Shaping a nanobody against a DUF3791 domain protein

The starting design was a 123-residue nanobody that sat against a mostly helical face of a DUF3791 domain-containing protein from Bacteroidales.

Target sequence: MTREHVEYITAVIGTLSLMLGVSSSCIYNRINAAGIIDGYLVKCYDVLHTFSLEYVAQDIIDIMKRKGLEIC

Starting nanobody: QVKLEESGGGSVQAGGSLRLSCAASGHSLDFISMGWFRQVPGKEREGVARIRLGDGDTWYADSVRDRFTISQDNAKNTVYLQMNSLKLEDTAIYYCTLLRLSGFDDISGTPVWGQGTQVTVSS

Computed backbone of the complex, before any changes:
């Protein structure tokens, strides 16, 4: 995982924290346990990083909903 | 395997319009979003427009906002890019992209890319 990937993941999680009103650590733990960090944000980085952070954050909300999982 | 089939490119005078299509075919998987990137030779690819297939929400690059419109036909796994008021700087190869999940128990995504279609805008 590169420095660019770490910075991007941090920004997305921060955006989710603002949108949902929950802590960044809770968001990280839940989406990481669901496989979203490595399986989506890293694997699709070349496409995802060109879009707004809010757009990508909503992708994650929808993915978690499809999985029947709650983000905090 | 999922494949993307792009069409609709070509040549047009500045101020004109073109409509791109991208159809996803192959195995049925959980699709998240489809959209376009473009690339001018010798430059980096840039995102153009994207639509989330589940709710229809869209994203546009600032350079194309209000001139380009992305839309979907969910029944055909197809998205369209209506490009209006075309400018010389819109000349590029346009690549369709698809983001998808590969199962609910084990997320492993990889973007799918089309072969590209040339759009040329002349004065």
């Amino acid at each position: 995982m590169t420095r660019e990937h770490v910075e991007y993941i941090t920004a997305v999680i921060g955006t989710l924290s603002l949108m949902l009103g929950v802590s960044s650590s809770c968001i990280y733990n839940r989406i990481n346990a669901a496989g979203i960090i490595d399986g989506y944000l890293v694997k699709c980085y070349d496409v995802l990083h060109t879009f707004s952070l809010e757009y990508v954050a909503q992708d994650i909300i929808d993915i978690m909903k499809r999985k029947g999982l709650e983000i905090c | 395997q999922v494949k993307l089939e792009e069409s609709g490119g070509g040549s047009v005078q500045a101020g004109g319009s073109l409509r791109l299509s991208c159809a996803a075919s192959g195995h049925s998987l959980d699709f998240i979003s489809m959209g376009w990137f473009r690339q001018v030779p010798g430059k980096e690819r840039e995102g153009v427009a994207r639509i989330r297939l589940g709710d229809g929400d869209t994203w546009y690059a600032d350079s194309v906002r209000d001139r380009f419109t992305i839309s979907q036909d969910n029944a055909k796994n197809t998205v369209y890019l209506q490009m209006n008021s075309l400018k010389l700087e819109d000349t590029a190869i346009y690549y369709c992209t698809l983001l998808r999940l590969s199962g609910f128990d084990d997320i492993s995504g990889t973007p799918v890319w089309g072969q590209g279609t040339q759009v040329t805008v002349s004065s």

All structures and binding effects here were computed, not measured, and may be mistaken. Numbering runs sequentially along each chain rather than by an antibody scheme, and every swap is in the binder.

In CDR1, Ile32 rested on the target's Tyr40, Asp59 and Ile63. In CDR2, Arg50 and Trp59 lay against the target's Phe51 and Tyr55, while Arg52 formed salt bridges with its Asp59 and Asp62. CDR3's Leu99 and Pro111 covered the target's Cys44 and Val47, with framework Phe37 and Trp113 also meeting that valine. This design was the first lead.

Mutant 1. With Ser108→Gly/Pro111→Leu, predicted binding to the target fell sharply. Leu111 kept proline's contacts with the target's Cys44 and Val47, but the binder's Leu99 lost both. Gly108, like the serine, only grazed the target. The leucine may have crowded its neighbor, or both swaps may have loosened the loop.

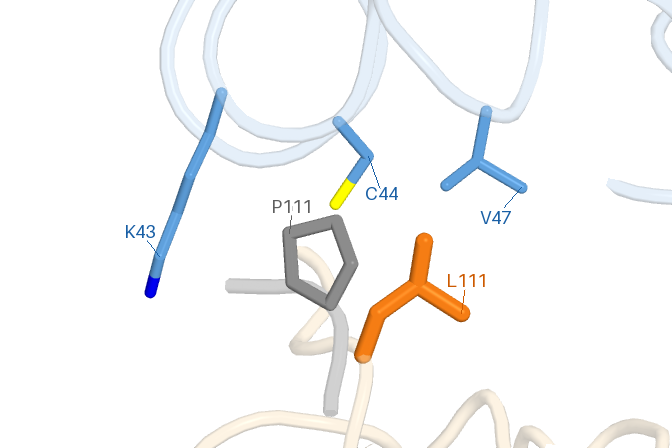
Pro111→Leu beside the target's Lys43, Cys44 and Val47, with the old side chain gray, the new one orange and target residues blue. Each close-up shows one of several predicted models, with close polar atoms joined by dashes; the text goes by what most predictions agree on, which may be fewer bonds.

Mutant 2. The Arg50→Tyr/Phe104→Leu/Asp105→Leu/Gly109→Pro variant's modelled grip was far looser than the current lead's, with no reliable placement on the target. Positions 104 and 105 had made no lasting contact. Arg50 had lain on the target's Phe51 and Tyr55, and Gly109 had shared a backbone hydrogen bond with its Gly39, making those swaps the likelier suspects.

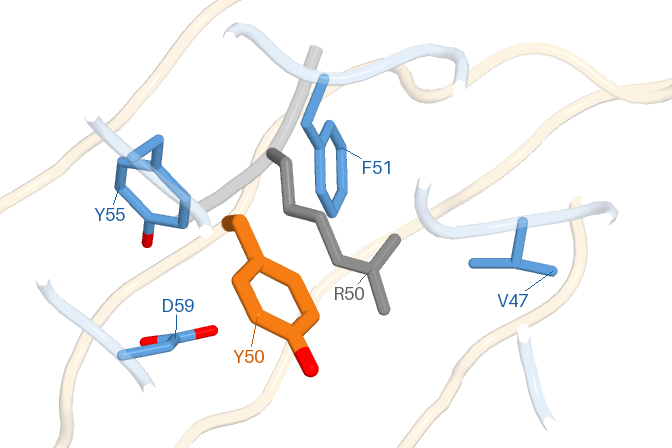
Arg50→Tyr near the target's Phe51, Tyr55 and Asp59.

Mutant 3. Summary for Pro111→Tyr: a predicted setback. The ring reached the target's Leu48 as well as Cys44 and Val47, but the nanobody shifted. Despite new contacts elsewhere, its Ile32 left the target's Tyr40 and Ile63, and its Arg52 lost a hydrogen bond to the target's Tyr55 backbone. Extra bulk here seemed to disturb the wider fit.

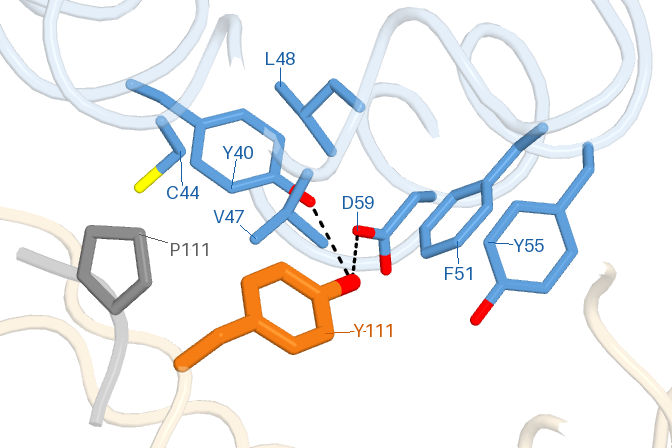
Pro111→Tyr with the target's Cys44, Val47 and Leu48.

Mutant 4. Making Leu99→Gly/Ile107→Glu sent computed binding steeply down, and no convincing complex emerged. Leu99 had covered the target's Tyr40, Cys44, Val47 and Leu48, a greasy patch that glycine has no side chain to fill. Glutamate also put a charge where Ile107 had met the target's Gly35. Either could have hurt.

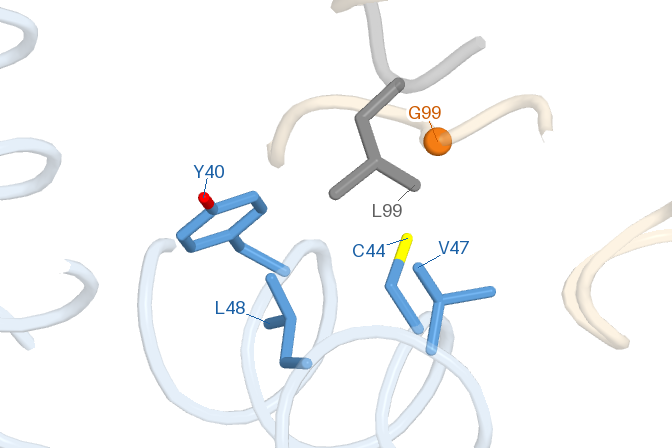
Leu99→Gly at the target's Tyr40, Cys44, Val47 and Leu48.

Mutant 5. The Ile32→Thr variant was predicted to hold on much more loosely. Isoleucine had nestled against the target's Tyr40, Asp59 and Ile63, whereas the smaller, more polar threonine made no lasting contact. The binder's Phe31 also lost its backbone hydrogen bond to the target's Arg66, though Arg50 gained polar partners. The site appeared to need a nonpolar side chain.

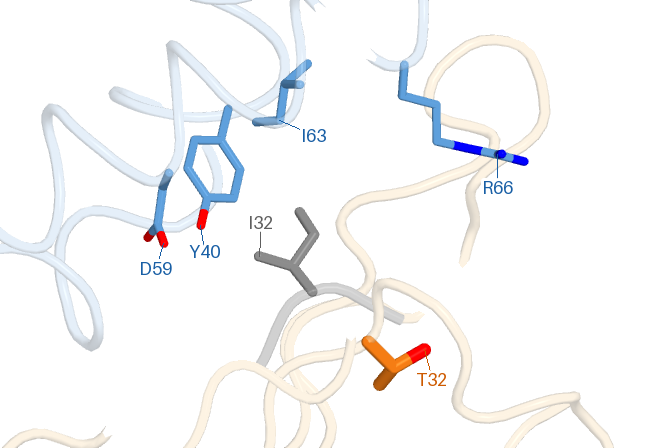
Ile32→Thr among the target's Tyr40, Asp59, Ile63 and Arg66.

Mutant 6. Summary for Asp30→Gln/Arg50→Phe/Asp57→Thr/Gly109→Leu: a major predicted setback, with no dependable binding position. Asp30 had only brushed the target's Arg66, but Arg50 and Asp57 had both engaged its Tyr55. Leucine may also have been too large where Gly109 approached the target's Gly39. The effects could not be separated.

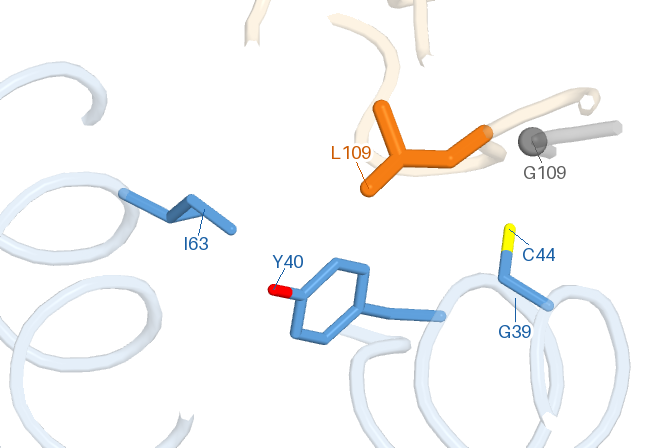
Gly109→Leu near the target's Gly39, Tyr40 and Cys44.

Mutant 7. With Arg50→Pro alone, expected binding dropped a long way. Proline still touched the target's Phe51 and Tyr55, so the contacts did not explain the loss. It may have strained the binder's strand, or the positive charge may have mattered near the target's Asp59.

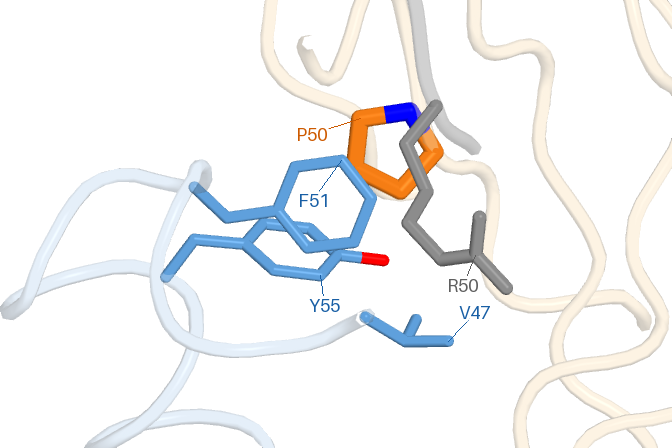
Arg50→Pro beside the target's Val47, Phe51 and Tyr55.

Mutant 8. The Asp30→Pro/Arg52→Lys/Leu101→Pro/Ser108→Gly variant's predicted hold was far weaker, and its placement was uncertain. Arg52 had hydrogen-bonded to the target's Tyr55 and paired with its Asp59 and Asp62. Lysine keeps the charge but lacks arginine's broad, forked tip. The prolines could also have bent their loops, one of them replacing the leucine that met the target's Ile63.

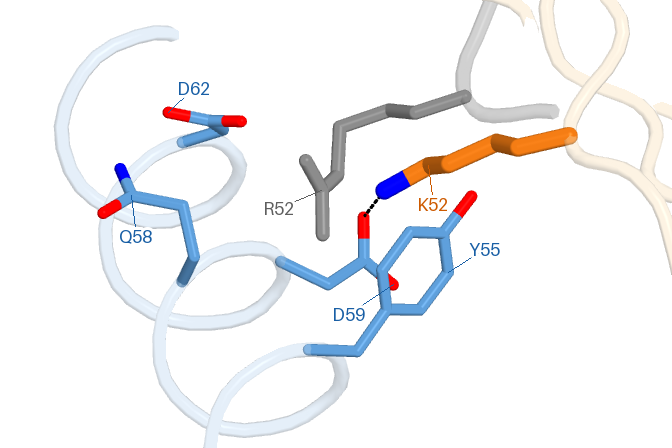
Arg52→Lys facing the target's Tyr55, Gln58, Asp59 and Asp62.

Mutant 9. Summary for Gly54→Ser: a predicted improvement. Glycine had made no consistent contact, while serine hydrogen-bonded to the target's Asp62. A small hydroxyl suits an exposed carboxylate, and this one probably reinforced the site already held by the binder's Arg52. This mutant became the current lead.

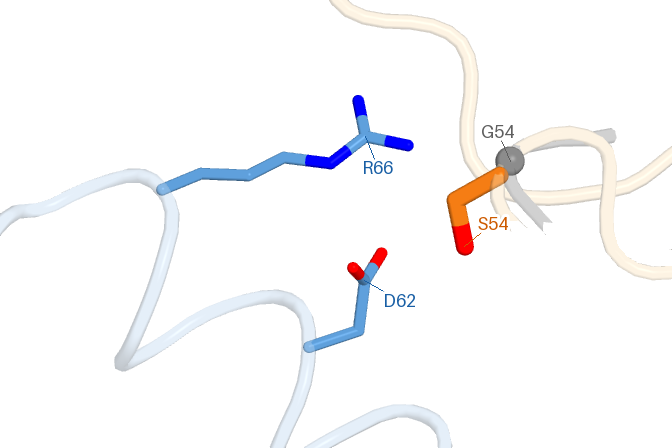
Gly54→Ser near the target's Asp62 and Arg66.

Mutant 10. With Asp57→Gly/Ile107→Val added, modelled binding went up. In the current lead, Asp57 had only skimmed the target's Tyr55, and glycine did the same. Neither side chain at 107 made lasting contact. The contacts left the gain unexplained, although shedding a negative charge near an acidic surface may have helped. Both swaps were carried forward with Ser54.

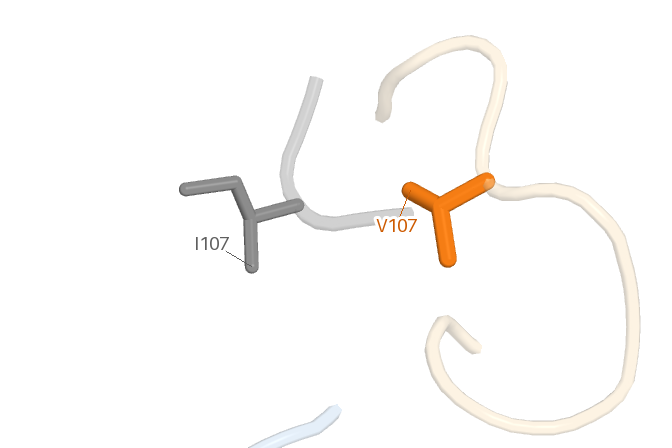
Ile107→Val, with the old binder laid onto the new pose and no target residue close enough to draw.

Mutant 11. The Leu101→Ile variant's computed grip was about as tight as before. Leucine had rested on the target's Tyr40, and isoleucine touched Ile63 as well. These similarly sized, greasy side chains seemed interchangeable here, and the current lead kept Leu101.

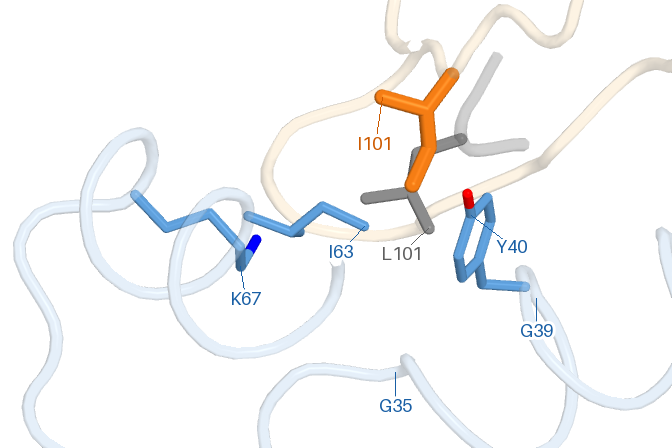
Leu101→Ile near the target's Tyr40 and Ile63.

Mutant 12. Summary for Phe31→His/Arg50→His/Arg52→Lys/Leu99→Trp: a large predicted setback, with no trustworthy pose. The swaps altered the binder's contacts with the target's Arg66, its Phe51 and Tyr55 rings, its acidic pair and its Val47 patch all at once. Tryptophan may have overfilled Leu99's space, but no single swap could be blamed.

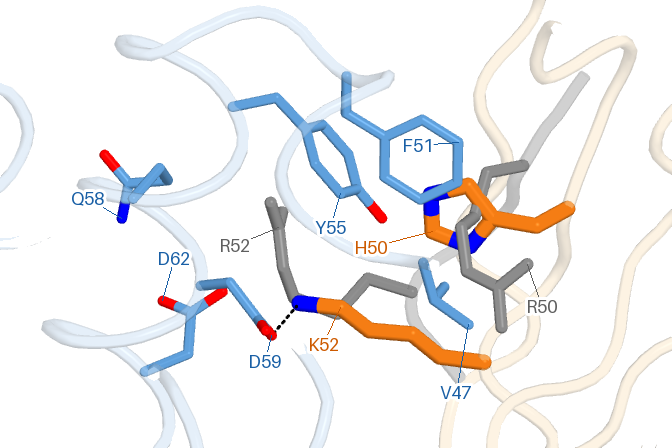
Arg52→Lys and Arg50→His facing the target's Phe51, Tyr55, Asp59 and Asp62.

Mutant 13. Making Ile32→Phe/Gly109→Ala lowered predicted binding. Gly109 had no regular contact in the current lead, whereas Ala109 leaned on the target's Tyr40 and hydrogen-bonded through its backbone to the target's Gly39 and Lys43. However, Phe32 gave up Tyr40 and lay against the target's Asp59, Asp62 and Ile63. The binder's Phe31 and Leu99 each lost a contact too, suggesting that the ring fitted poorly.

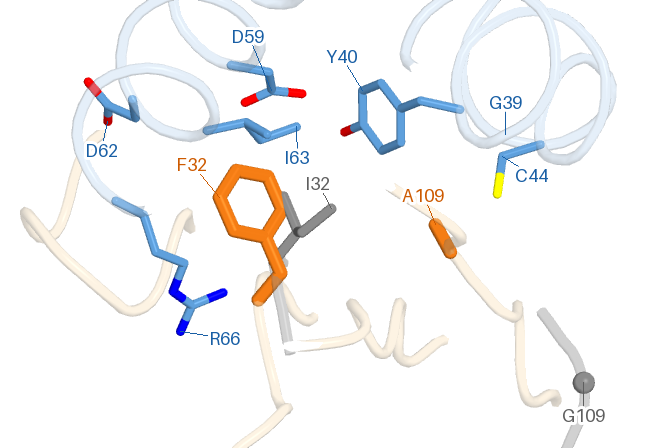
Ile32→Phe and Gly109→Ala around the target's Gly39, Tyr40, Asp59, Asp62 and Ile63.

Mutant 14. The Arg52→Thr variant's expected grip was much looser. Short, uncharged threonine only grazed the target's Tyr55 and Asp62, losing arginine's hydrogen bonds and its salt bridge to Asp59. The binder's Arg50 took over that bridge, but Leu99 slipped off the target's Cys44, Val47 and Leu48. Arg52 apparently helped seat the whole nanobody.

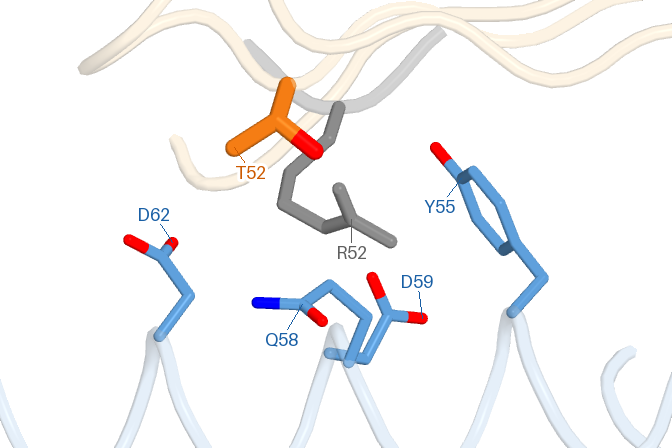
Arg52→Thr opposite the target's Tyr55, Gln58, Asp59 and Asp62.

Mutant 15. Summary for Trp59→Ile: a setback in predicted binding. Isoleucine kept contact with the target's Phe51 and Tyr55 and even added Ser52. A broad, flat indole probably covered those aromatic rings better than a short, branched chain could.

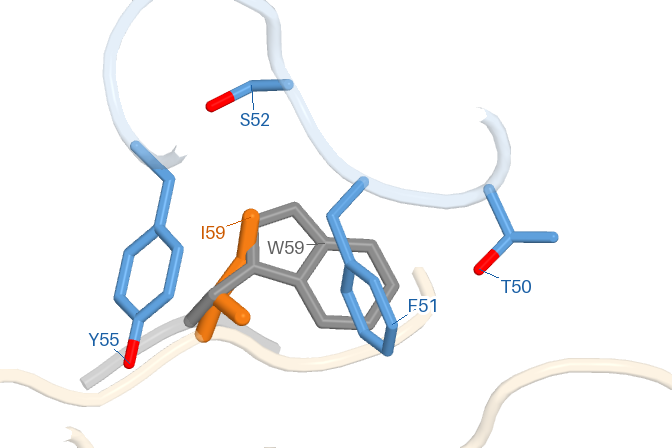
Trp59→Ile against the target's Phe51, Ser52 and Tyr55.

Mutant 16. With Phe31→Ile/Ile32→Val/Asp106→Ile/Gly109→Ala, computed binding rose. Val32 stayed on the target's Tyr40 and Ile63, and Ala109 made the same contacts as in mutant 13. Ile106 met the target's Ala34 where aspartate had found no partner, and the binder's Val107 gained packing and a backbone hydrogen bond there. Ile31 lost the backbone bond to the target's Arg66, but the binder's Asp30 formed a salt bridge with it. A better-seated CDR3 may explain the gain, though no swap was isolated. All four entered the current lead.

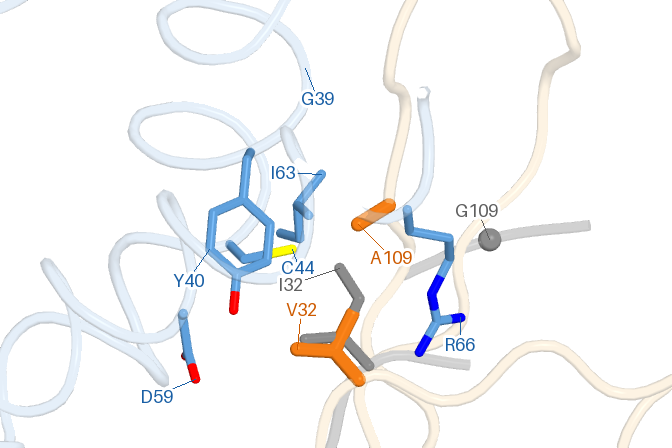
Ile32→Val and Gly109→Ala near the target's Gly39, Tyr40 and Ile63.

Mutant 17. The Ser54→Arg/Ser108→Thr variant was predicted to grip about as firmly as the current lead. Arg54 replaced serine's hydrogen bond with a salt bridge and a bond to the backbone of the target's Asp62, but came close to its positive Arg66. Attraction and repulsion may have cancelled. Thr108 kept serine's hydrogen bond to the target's Lys43. Neither swap was retained.

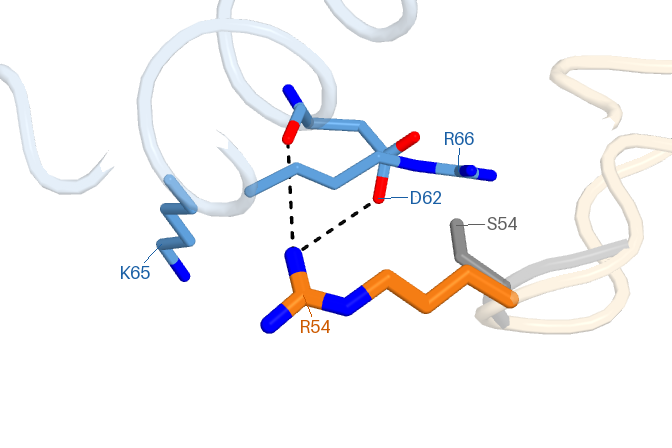
Ser54→Arg beside the target's Asp62, Lys65 and Arg66.

Mutant 18. Summary for Arg52→Phe/Ala109→Glu: a severe predicted setback, with no credible docked position. Phenylalanine could not supply arginine's salt bridges to the target's Asp59 and Asp62, in keeping with the loss seen for threonine. Glutamate may have added trouble by bringing bulk and charge where alanine sat against the target's Tyr40.

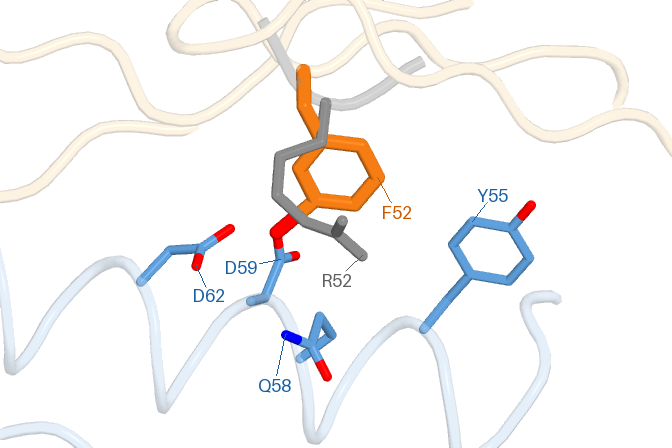
Arg52→Phe facing the target's Tyr55, Gln58, Asp59 and Asp62.

Mutant 19. With Asp55→Asn/Thr110→Gln, modelled binding stayed roughly level. Asn55 removed a negative charge near the target's Asp62, but Gln110 lost threonine's hydrogen bond to the target's Lys43 and only brushed its Cys44. The binder's Val32 and Pro111 also each shed a contact. Relief and loss may have balanced, and the current lead stood.

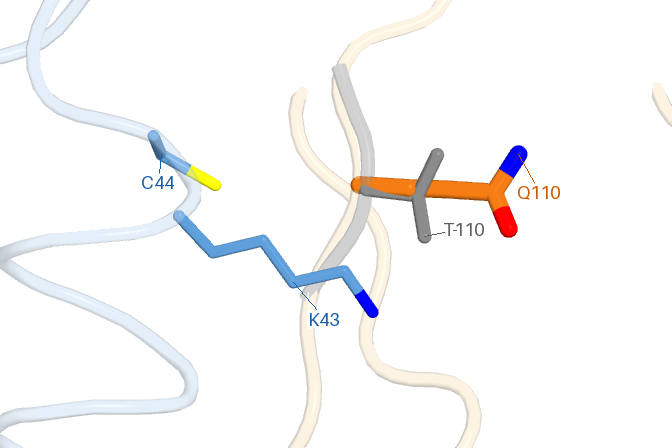
Thr110→Gln near the target's Lys43 and Cys44.

The best design overall was mutant 16, carrying Phe31→Ile/Ile32→Val/Gly54→Ser/Asp57→Gly/Asp106→Ile/Ile107→Val/Gly109→Ala. It was predicted to bind far better than the starting nanobody, with a confidently modelled interface.

Final sequence: QVKLEESGGGSVQAGGSLRLSCAASGHSLDIVSMGWFRQVPGKEREGVARIRLSDGGTWYADSVRDRFTISQDNAKNTVYLQMNSLKLEDTAIYYCTLLRLSGFDIVSATPVWGQGTQVTVSS

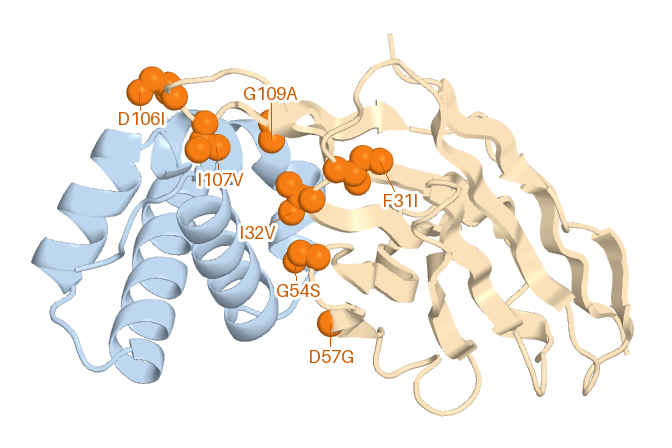
The final complex, with the target pale blue, the binder pale orange and side chains that differ from the start as orange spheres.

For this target, the predictions favored arginine at binder position 52 to engage the target's Tyr55, Asp59 and Asp62, supported by a hydrogen-bond donor such as serine at 54. They favored keeping Arg50 and the broad ring of Trp59 against the target's Phe51 and Tyr55. Position 32 suited a compact nonpolar side chain, valine or isoleucine, on the target's Tyr40 and Ile63. Leu99 and Pro111 covered the patch around the target's Cys44 and Val47, with framework Phe37 and Trp113 alongside.

The favored CDR3 placed nonpolar Ile106 and Val107 by the target's Ala34, a small Ala109 by its Gly39 and Tyr40, and hydroxyls at 108 and 110 by its Lys43, although these were supported only in combination. The predictions argued most directly against threonine at 32 or 52, proline at 50, isoleucine at 59 and a bulky ring at 111. Every mutant that replaced Arg50, Arg52 or Leu99, or put anything larger than alanine at 109, fared far worse, though most carried other swaps too.